How does a small protein cover a surface where greasy and charged side chains sit shoulder to shoulder? That was the problem posed by an HPr-rel-A system PqqD family protein from Burkholderiales. Its strands and helices offered aromatic and aliphatic groups to pack against, but among them lay carboxylates and an arginine, which are costly to bury without a partner.

The target sequence: MQYAFNSSRFALRGWIGHGGVVYDDADSALYEVSESAFQLLSLLKDRVNHSPDQSGQTTAQTAAHLAGLLIGETPEDTDIALVSSVLDDLRTMGVVTCRSA

The starting design, an 84-residue minibinder: PLADLYALPGGPARPSPRAKEYLELAKRFIRDAGLPESSPRYRRLKELRREGALQLMDALRAGERVTGRQAFERFRAALERVLN

The predicted pose of the binder on its target:
């Protein structure tokens, strides 16, 4: 399962350390997100590997890889499950989409 | 370390009550302008509305005491320039 920020519909704004917001261009609505949710969305929005090697650029968009990036170390299964659950809730809202690899 | 992913009531993202008044006023203003949705002016008004909402949140995070009505008044002049 690979996730992406829905940049065609939502704009992300935030303050590192202070959480953030997403603006829904379709409904003209604004949603508040927590600091960790903002960091997660920022990783999805900003992420490509530094290297332009296309073979590696999609791995940063899995729940396991995102969990590792958020905590700065190898994630435990409970970390991955929590991130996966948050991503699925955001996907239900439309803020996050799933892409085929 | 990930405990705050669900810190907000109702899940990882919730509607912002602080932006609600501004957005309702700005939506009404744009609706009353009567422009076709294909119009470049309509698109420009929607962009200004989005930027106004984001700038309101910037101001609130910076500690300003700004109401949604005050934020709308700040953008009303910019919106009217698009209509002129």
């Amino acid at each position: 399962m690979q996730y992406a920020f829905n940049s065609s519909r939502f704009a992300l704004r935030g303050w590192i350390g202070h959480g953030g917001v997403v603006y829904d261009d379709a409904d003209s609505a604004l949603y508040e997100v927590s600091e960790s949710a903002f960091q997660l969305l920022s990783l999805l929005k900003d992420r490509v590997n530094h290297s332009p090697d296309q073979s590696g650029q999609t791995t940063a968009q899995t729940a396991a890889h995102l969990a590792g990036l958020l905590i700065g170390e190898t994630p435990e299964d409970t970390d991955i499950a929590l991130v996966s659950s948050v991503l699925d809730d955001l996907r239900t809202m439309g803020v996050v989409t799933c892409r085929s690899a | 370390p990930l405990a705050d992913l669900y810190a907000l009531p109702g899940g990882p993202a919730r509607p912002s009550p602080r932006a609600k008044e501004y957005l309702e006023l700005a939506k009404r203003f744009i609706r009353d302008a009567g422009l076709p949705e294909s119009s470049p002016r309509y698109r420009r008004l929607k962009e200004l509305r989005r930027e106004g909402a984001l700038q309101l949140m910037d101001a609130l995070r910076a500690g300003e005491r700004v109401t949604g009505r005050q934020a709308f008044e700040r953008f009303r002049a910019a919106l009217e320039r698009v209509l002129n």

All structures and binding effects here were computed, not measured. Each candidate was made from the best design so far, the incumbent, and compared with it. Changes always refer to the binder.

The first candidate carried Y6H, in helix 1. The tyrosine lay against target L82, V86 and D89 and hydrogen-bonded to S85, D89 and the V86 backbone. My read of the prediction: probably no real difference, so the starting design stayed. Histidine touched only target L82, which suggested that the tyrosine's hydrogen bonds were worth less than they looked.

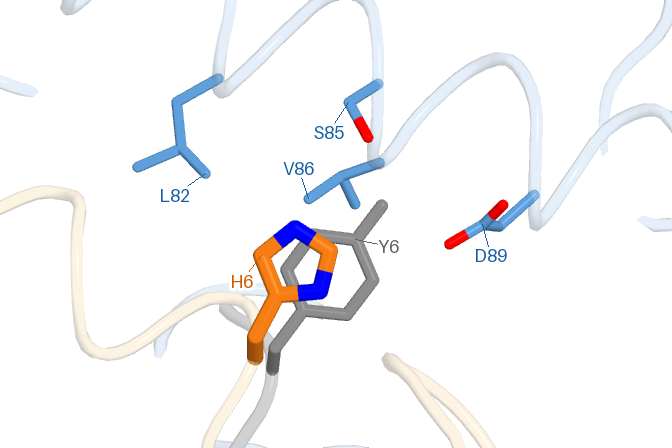
Y6H beside target L82, S85, V86 and D89, with the old side chain gray, the new one orange and target residues blue. Here and below, any dashes link polar atoms that lie close in one sampled model; some don't hold up in repeat predictions, and the text doesn't count them.

Consider R50T, in helix 3, where the arginine rested on target Y23 and formed a salt bridge with D25. Relative to the incumbent, predicted affinity was sharply lowered, and the change was dropped. Threonine still met Y23 but, short and neutral, could not pair with the aspartate. The missing salt bridge was the likely cost.

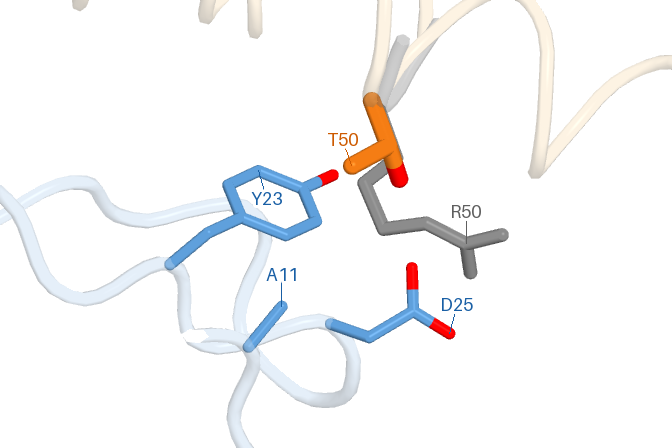
R50T with target A11, Y23 and D25.

L54F altered a leucine one turn along, which touched only target R13. Once it was made, the modelled interaction was strengthened, and this candidate became the incumbent. Phenylalanine kept R13 and also reached target A11, V21, Y23 and L30. The ring probably covered a largely nonpolar patch on the strands that leucine had left unfilled.

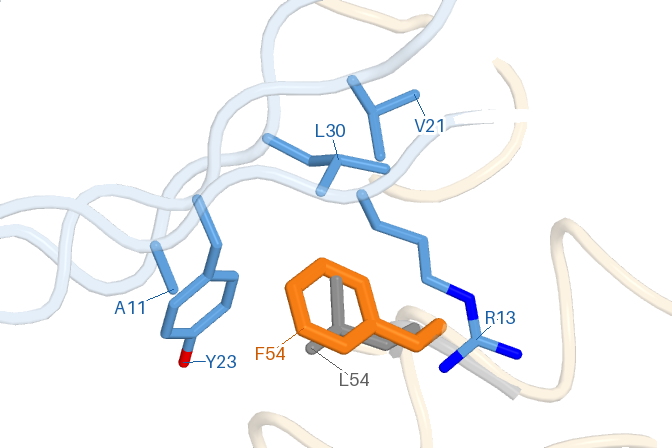
L54F among target A11, R13, V21, Y23 and L30.

A13M lengthened an alanine in the binder's loop that contacted target M93. The computed result was unaltered binding, so alanine stayed. Methionine added target V22, Y31, V33, L90 and V95 to its neighbors. The contacts did not explain why so much extra packing brought no benefit.

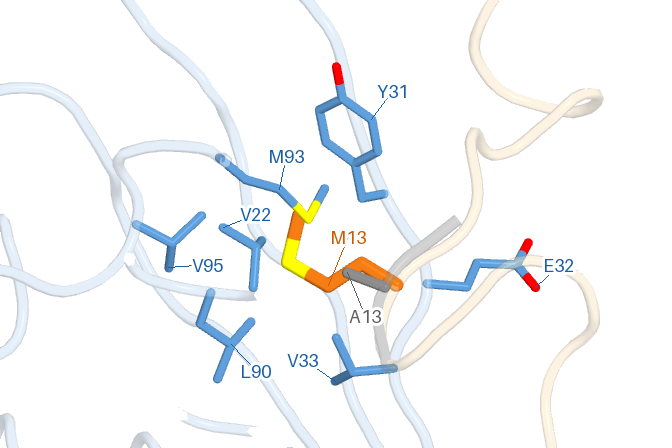
A13M with target V22, Y31, V33, L90, M93 and V95.

S16W replaced a loop serine that nestled against target L30 and E32, sharing a backbone hydrogen bond with the former and a further hydrogen bond with the latter. The binder bearing it underperformed the incumbent in the model and was set aside. Tryptophan kept the backbone pairing but lost the bond to E32, and binder R50 lost its salt bridge to target D25. The bulky ring may have disturbed how the binder sat.

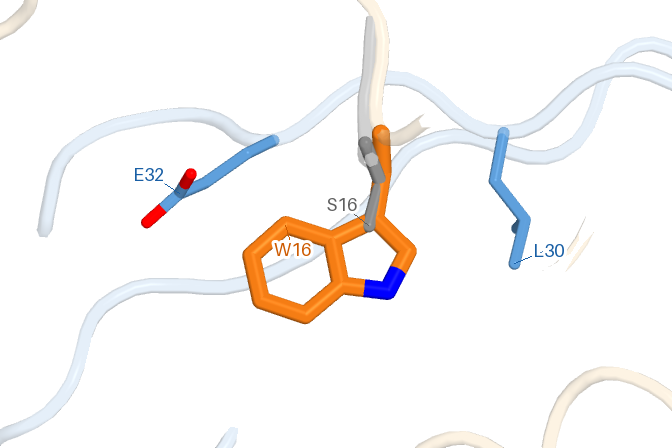
S16W beside target L30 and E32.

R61V shortened a helix 3 arginine that leaned on target W15. This variant was predicted to be a stronger binder than the incumbent and took its place. Valine packed against both W15 and H18 of the target. A compact nonpolar group plausibly suited those rings better than a long, flexible, charged one.

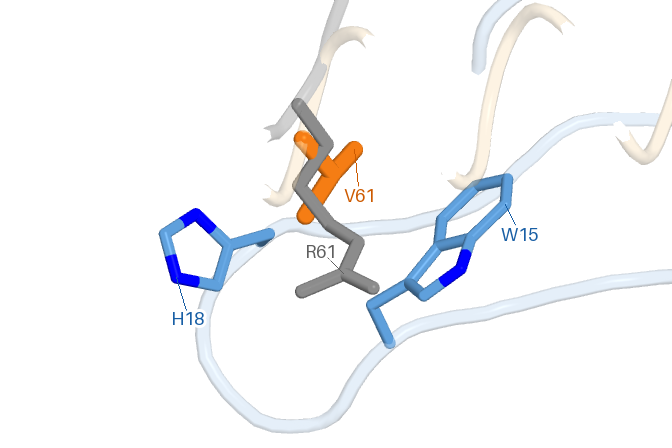
R61V with target W15 and H18.

A19L/F54W/V61L enlarged three side chains. Binder A19, in helix 2, touched target L30; F54 met target A11, R13, V21 and Y23; and V61 met target W15 and H18. I read the prediction as a probable loss in affinity, and none of the changes was kept. Both leucines retained their predecessors' partners, while tryptophan lost target A11 and binder A53 came away from target Y23. Crowding was a reasonable explanation, though no single change could be blamed.

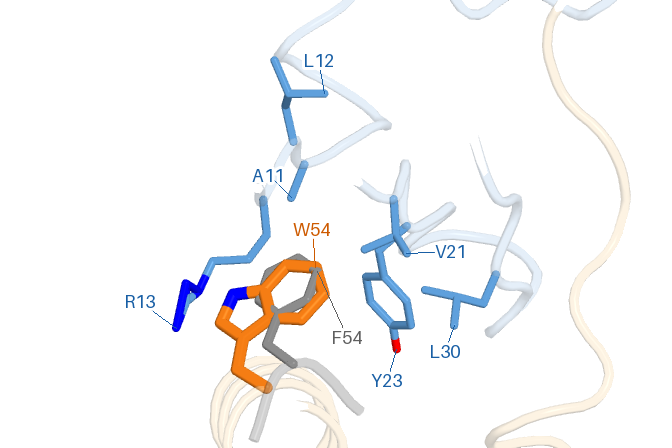
F54W among target A11, R13, V21, Y23 and L30.

Take L5A, which trimmed a helix 1 leucine lying on target S36, A37 and V86. Computed affinity was neither raised nor lowered, and leucine remained. Alanine only grazed target S34 and S36. Meanwhile, target S34 traded a backbone hydrogen bond with binder D4 for one with binder P12, so a small rearrangement may have absorbed the loss.

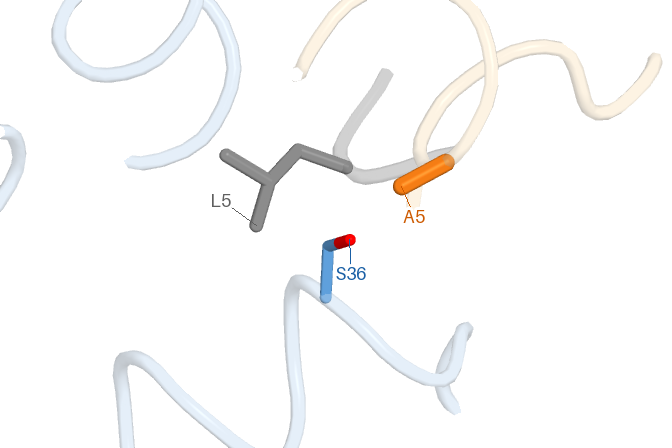
L5A near target S36, with the old binder laid onto the new pose.

M57I put a branched side chain in helix 3, where methionine spanned target W15, V21 and L30. With it in place, the predicted interaction was undermined, so methionine stayed. Isoleucine held W15 and L30 but missed V21. Both residues are hydrophobic, so methionine's reach and flexibility probably made the difference.

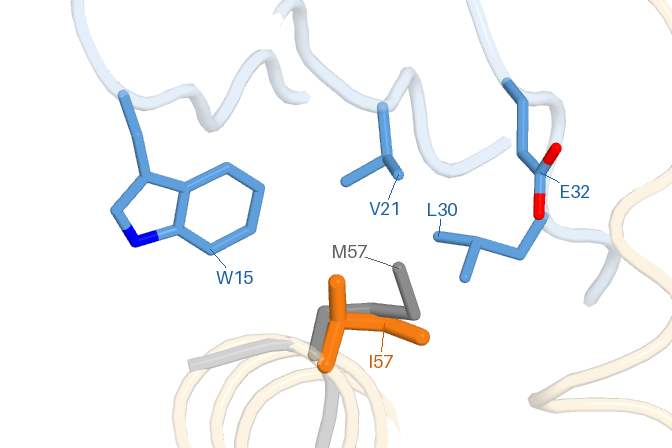
M57I with target W15, V21, L30 and E32.

In A3F/R50K/F54M, the helix 1 alanine had no stable partner, the arginine engaged target Y23 and D25, and the phenylalanine covered target A11, R13, V21 and Y23. The calculation gave weaker binding, and the incumbent stood. Binder F3 found no partner either, and K50 preserved the salt bridge, but M54 retained only target R13 and Y23. Thinner packing at position 54 was the natural suspect, although it was not tested alone.

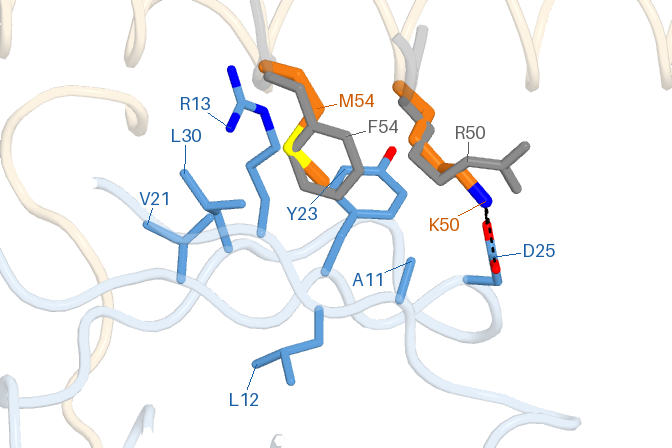
F54M and R50K with target A11, R13, V21, Y23, D25 and L30.

S16W came up again, now alongside V61, replacing the same serine bonded to target L30 and E32. The binder bearing it fell far short of the incumbent in predicted binding and was discarded. Again the hydrogen bond to target E32 and the salt bridge from binder R50 to target D25 disappeared. This time binder R18 also lost its salt bridge to E32, which may have contributed to the larger penalty.

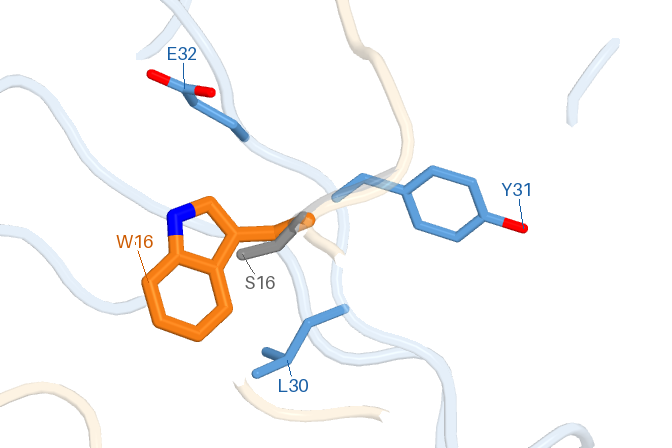
S16W beside target L30, Y31 and E32.

P12R/P15W/S16N reworked the loop. Binder P12 sat on target V86, D89 and L90, P15 on target Y31, and S16 on target L30 and E32. The variant was a weaker binder in the model and went no further. Tryptophan touched target A29 as well as Y31, but arginine made no lasting contact, and asparagine merely brushed E32, without the backbone bond to L30. Together the changes seemed to loosen the loop's hold.

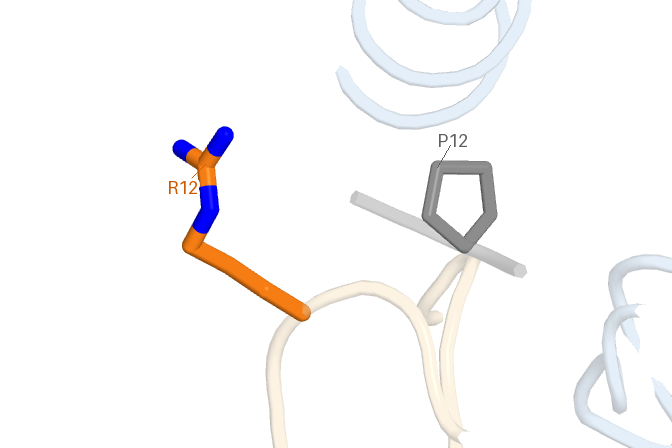
P12R, with the old binder laid onto the new pose and no target residue close enough to draw.

P1S/A7S/R49L involved both the start of the chain and helix 3. Binder P1 made a backbone hydrogen bond to target S36, A7 had no regular partner, and R49 hydrogen-bonded to target Y23 and S28. My read of the modelling: probably a gain in affinity, and all three changes were carried forward. Binder S1 kept the backbone bond, S7 skimmed target S34, and L49 only lightly touched Y23 and S28. Binder D4 gained hydrogen bonds to the backbone of target E35 and S36. Better seating of helix 1 might have helped, but the credit belonged to the set.

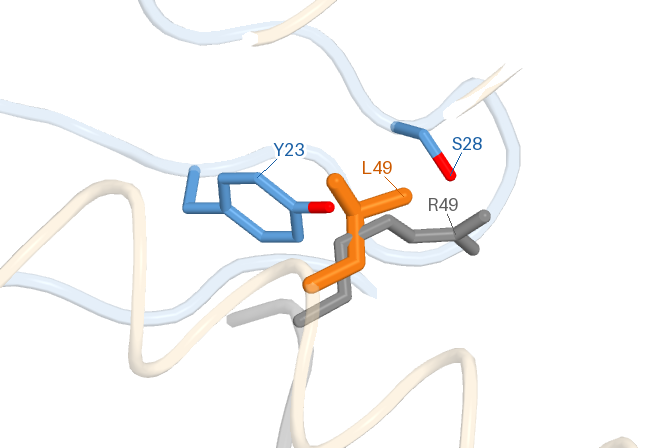
R49L near target Y23 and S28.

Consider L2I/R14Y/R50I. In helix 1, L2 contacted target L70, I71, D79 and V83; in the loop, R14 held target E32 by backbone pairing and a salt bridge; and R50 lay on target Y23 and paired with D25. Predicted affinity was lowered, and the set was dropped. Binder I2 exchanged target V83 for L82, Y14 still hydrogen-bonded to E32, and I50 kept only Y23. Losing both salt bridges was the likeliest cause, consistent with R50T.

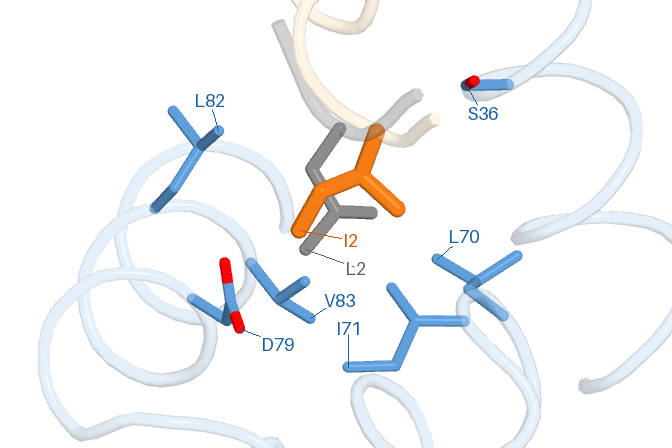
L2I among target L70, I71, D79, L82 and V83.

Y6V removed the tyrosine that packed against target L82, S85 and V86 and hydrogen-bonded to S85, V86 and D89. Once it was made, the computed interaction was preserved, and the incumbent stayed. Valine made only glancing contact with L82 and V86. As with histidine, the lost bonds seemed to matter little, perhaps because water could satisfy those groups about as well.

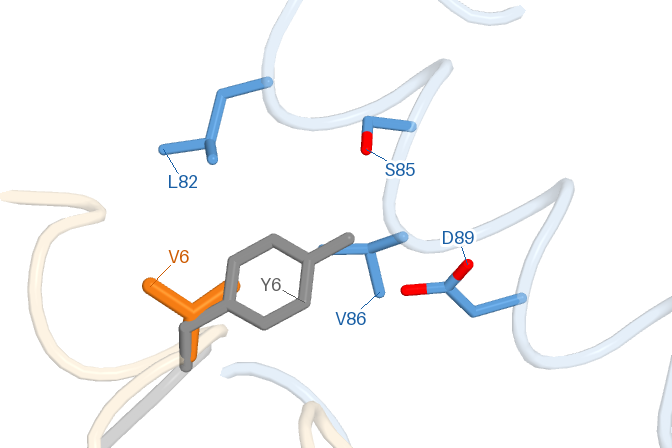
Y6V beside target L82, S85, V86 and D89.

D32E lengthened a helix 2 aspartate that had no persistent contact with the target. Computed binding was unaltered, and the change was not retained. Glutamate made no such contact either, unsurprisingly for a swap that conserved charge away from the interface.

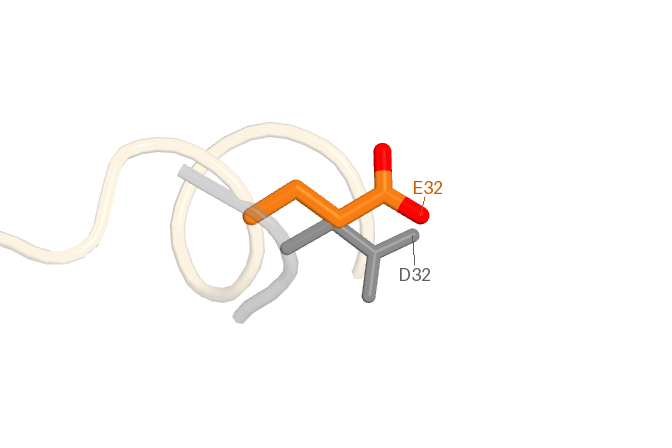
D32E, with no target residue near enough to be shown.

P12V/L49R/F54L combined a loop change with two reversions. Binder P12 rested on target V86, D89 and L90, L49 grazed target Y23 and S28, and F54 covered target A11, R13, V21, Y23 and L30. The binder bearing these changes was predicted to underperform the incumbent and was set aside. Valine lost D89, arginine regained its hydrogen bond to S28, and leucine again reached only R13. That retreat mirrored the earlier L54F result and probably accounted for some of the loss.

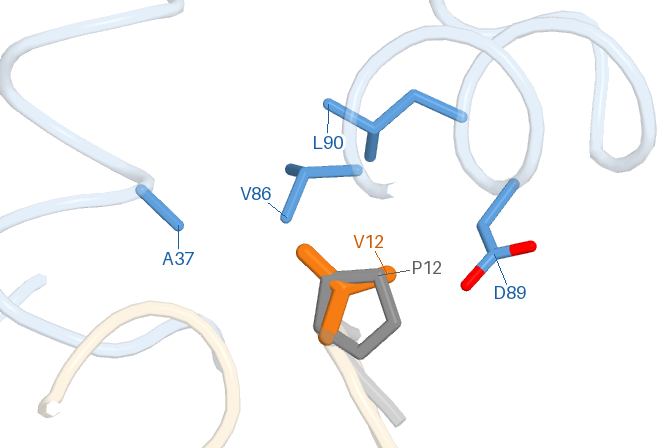
P12V with target A37, V86, D89 and L90.

A3S added a hydroxyl to a helix 1 alanine that just brushed target L82. The variant was essentially no different from the incumbent in predicted binding, so alanine remained. Serine had no consistent partner, suggesting that this position contributed little.

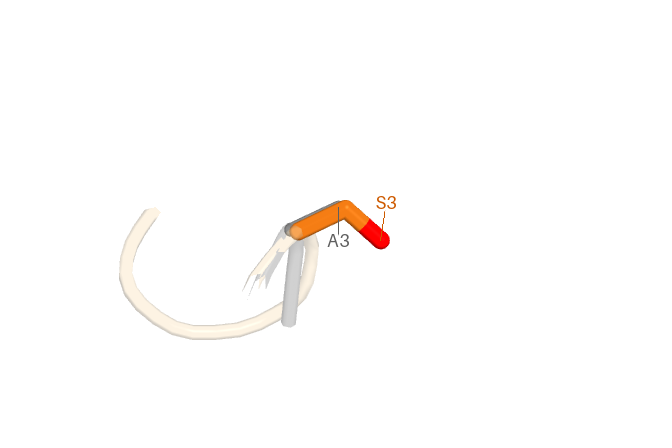
A3S, with no target residue within drawing range.

The best design overall carried P1S/A7S/R49L/L54F/R61V and was predicted to bind far better than the start, with a confidently modelled interface.

Its sequence: SLADLYSLPGGPARPSPRAKEYLELAKRFIRDAGLPESSPRYRRLKELLREGAFQLMDALVAGERVTGRQAFERFRAALERVLN

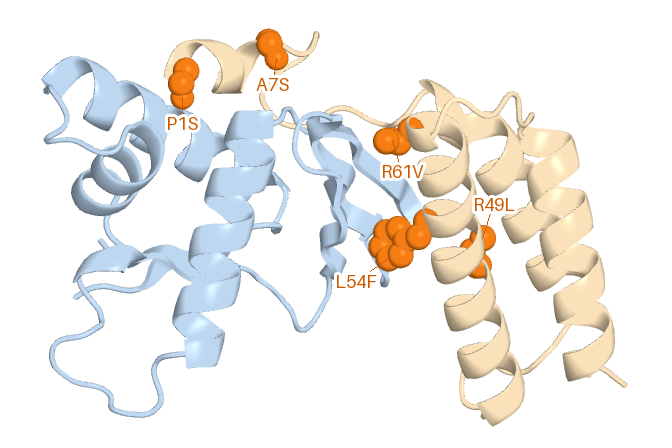
The whole final complex, with the target pale blue, the binder pale orange and side chains that differ from the start as orange spheres.

So what did this target want from a binder? The predictions favored closely fitted hydrophobic side chains along helix 3: phenylalanine at 54 over the patch around target V21 and Y23, flexible methionine at 57 reaching target V21, and compact valine at 61 against target W15 and H18. Beside these, they favored a positive charge at 50 to pair with target D25. In the loop, they favored a small serine at 16, backbone-paired with target L30 and joining binder R14 and R18 around target E32.

Helix 1 was more forgiving, tolerating smaller residues at 5 or 6, and extra packing at loop position 13 earned nothing. The predictions argued against tryptophan at 16, isoleucine at 57, a short neutral residue at 50 and leucine at 54. Tryptophan and methionine at 54 also looked unpromising, though they were tried only alongside other changes.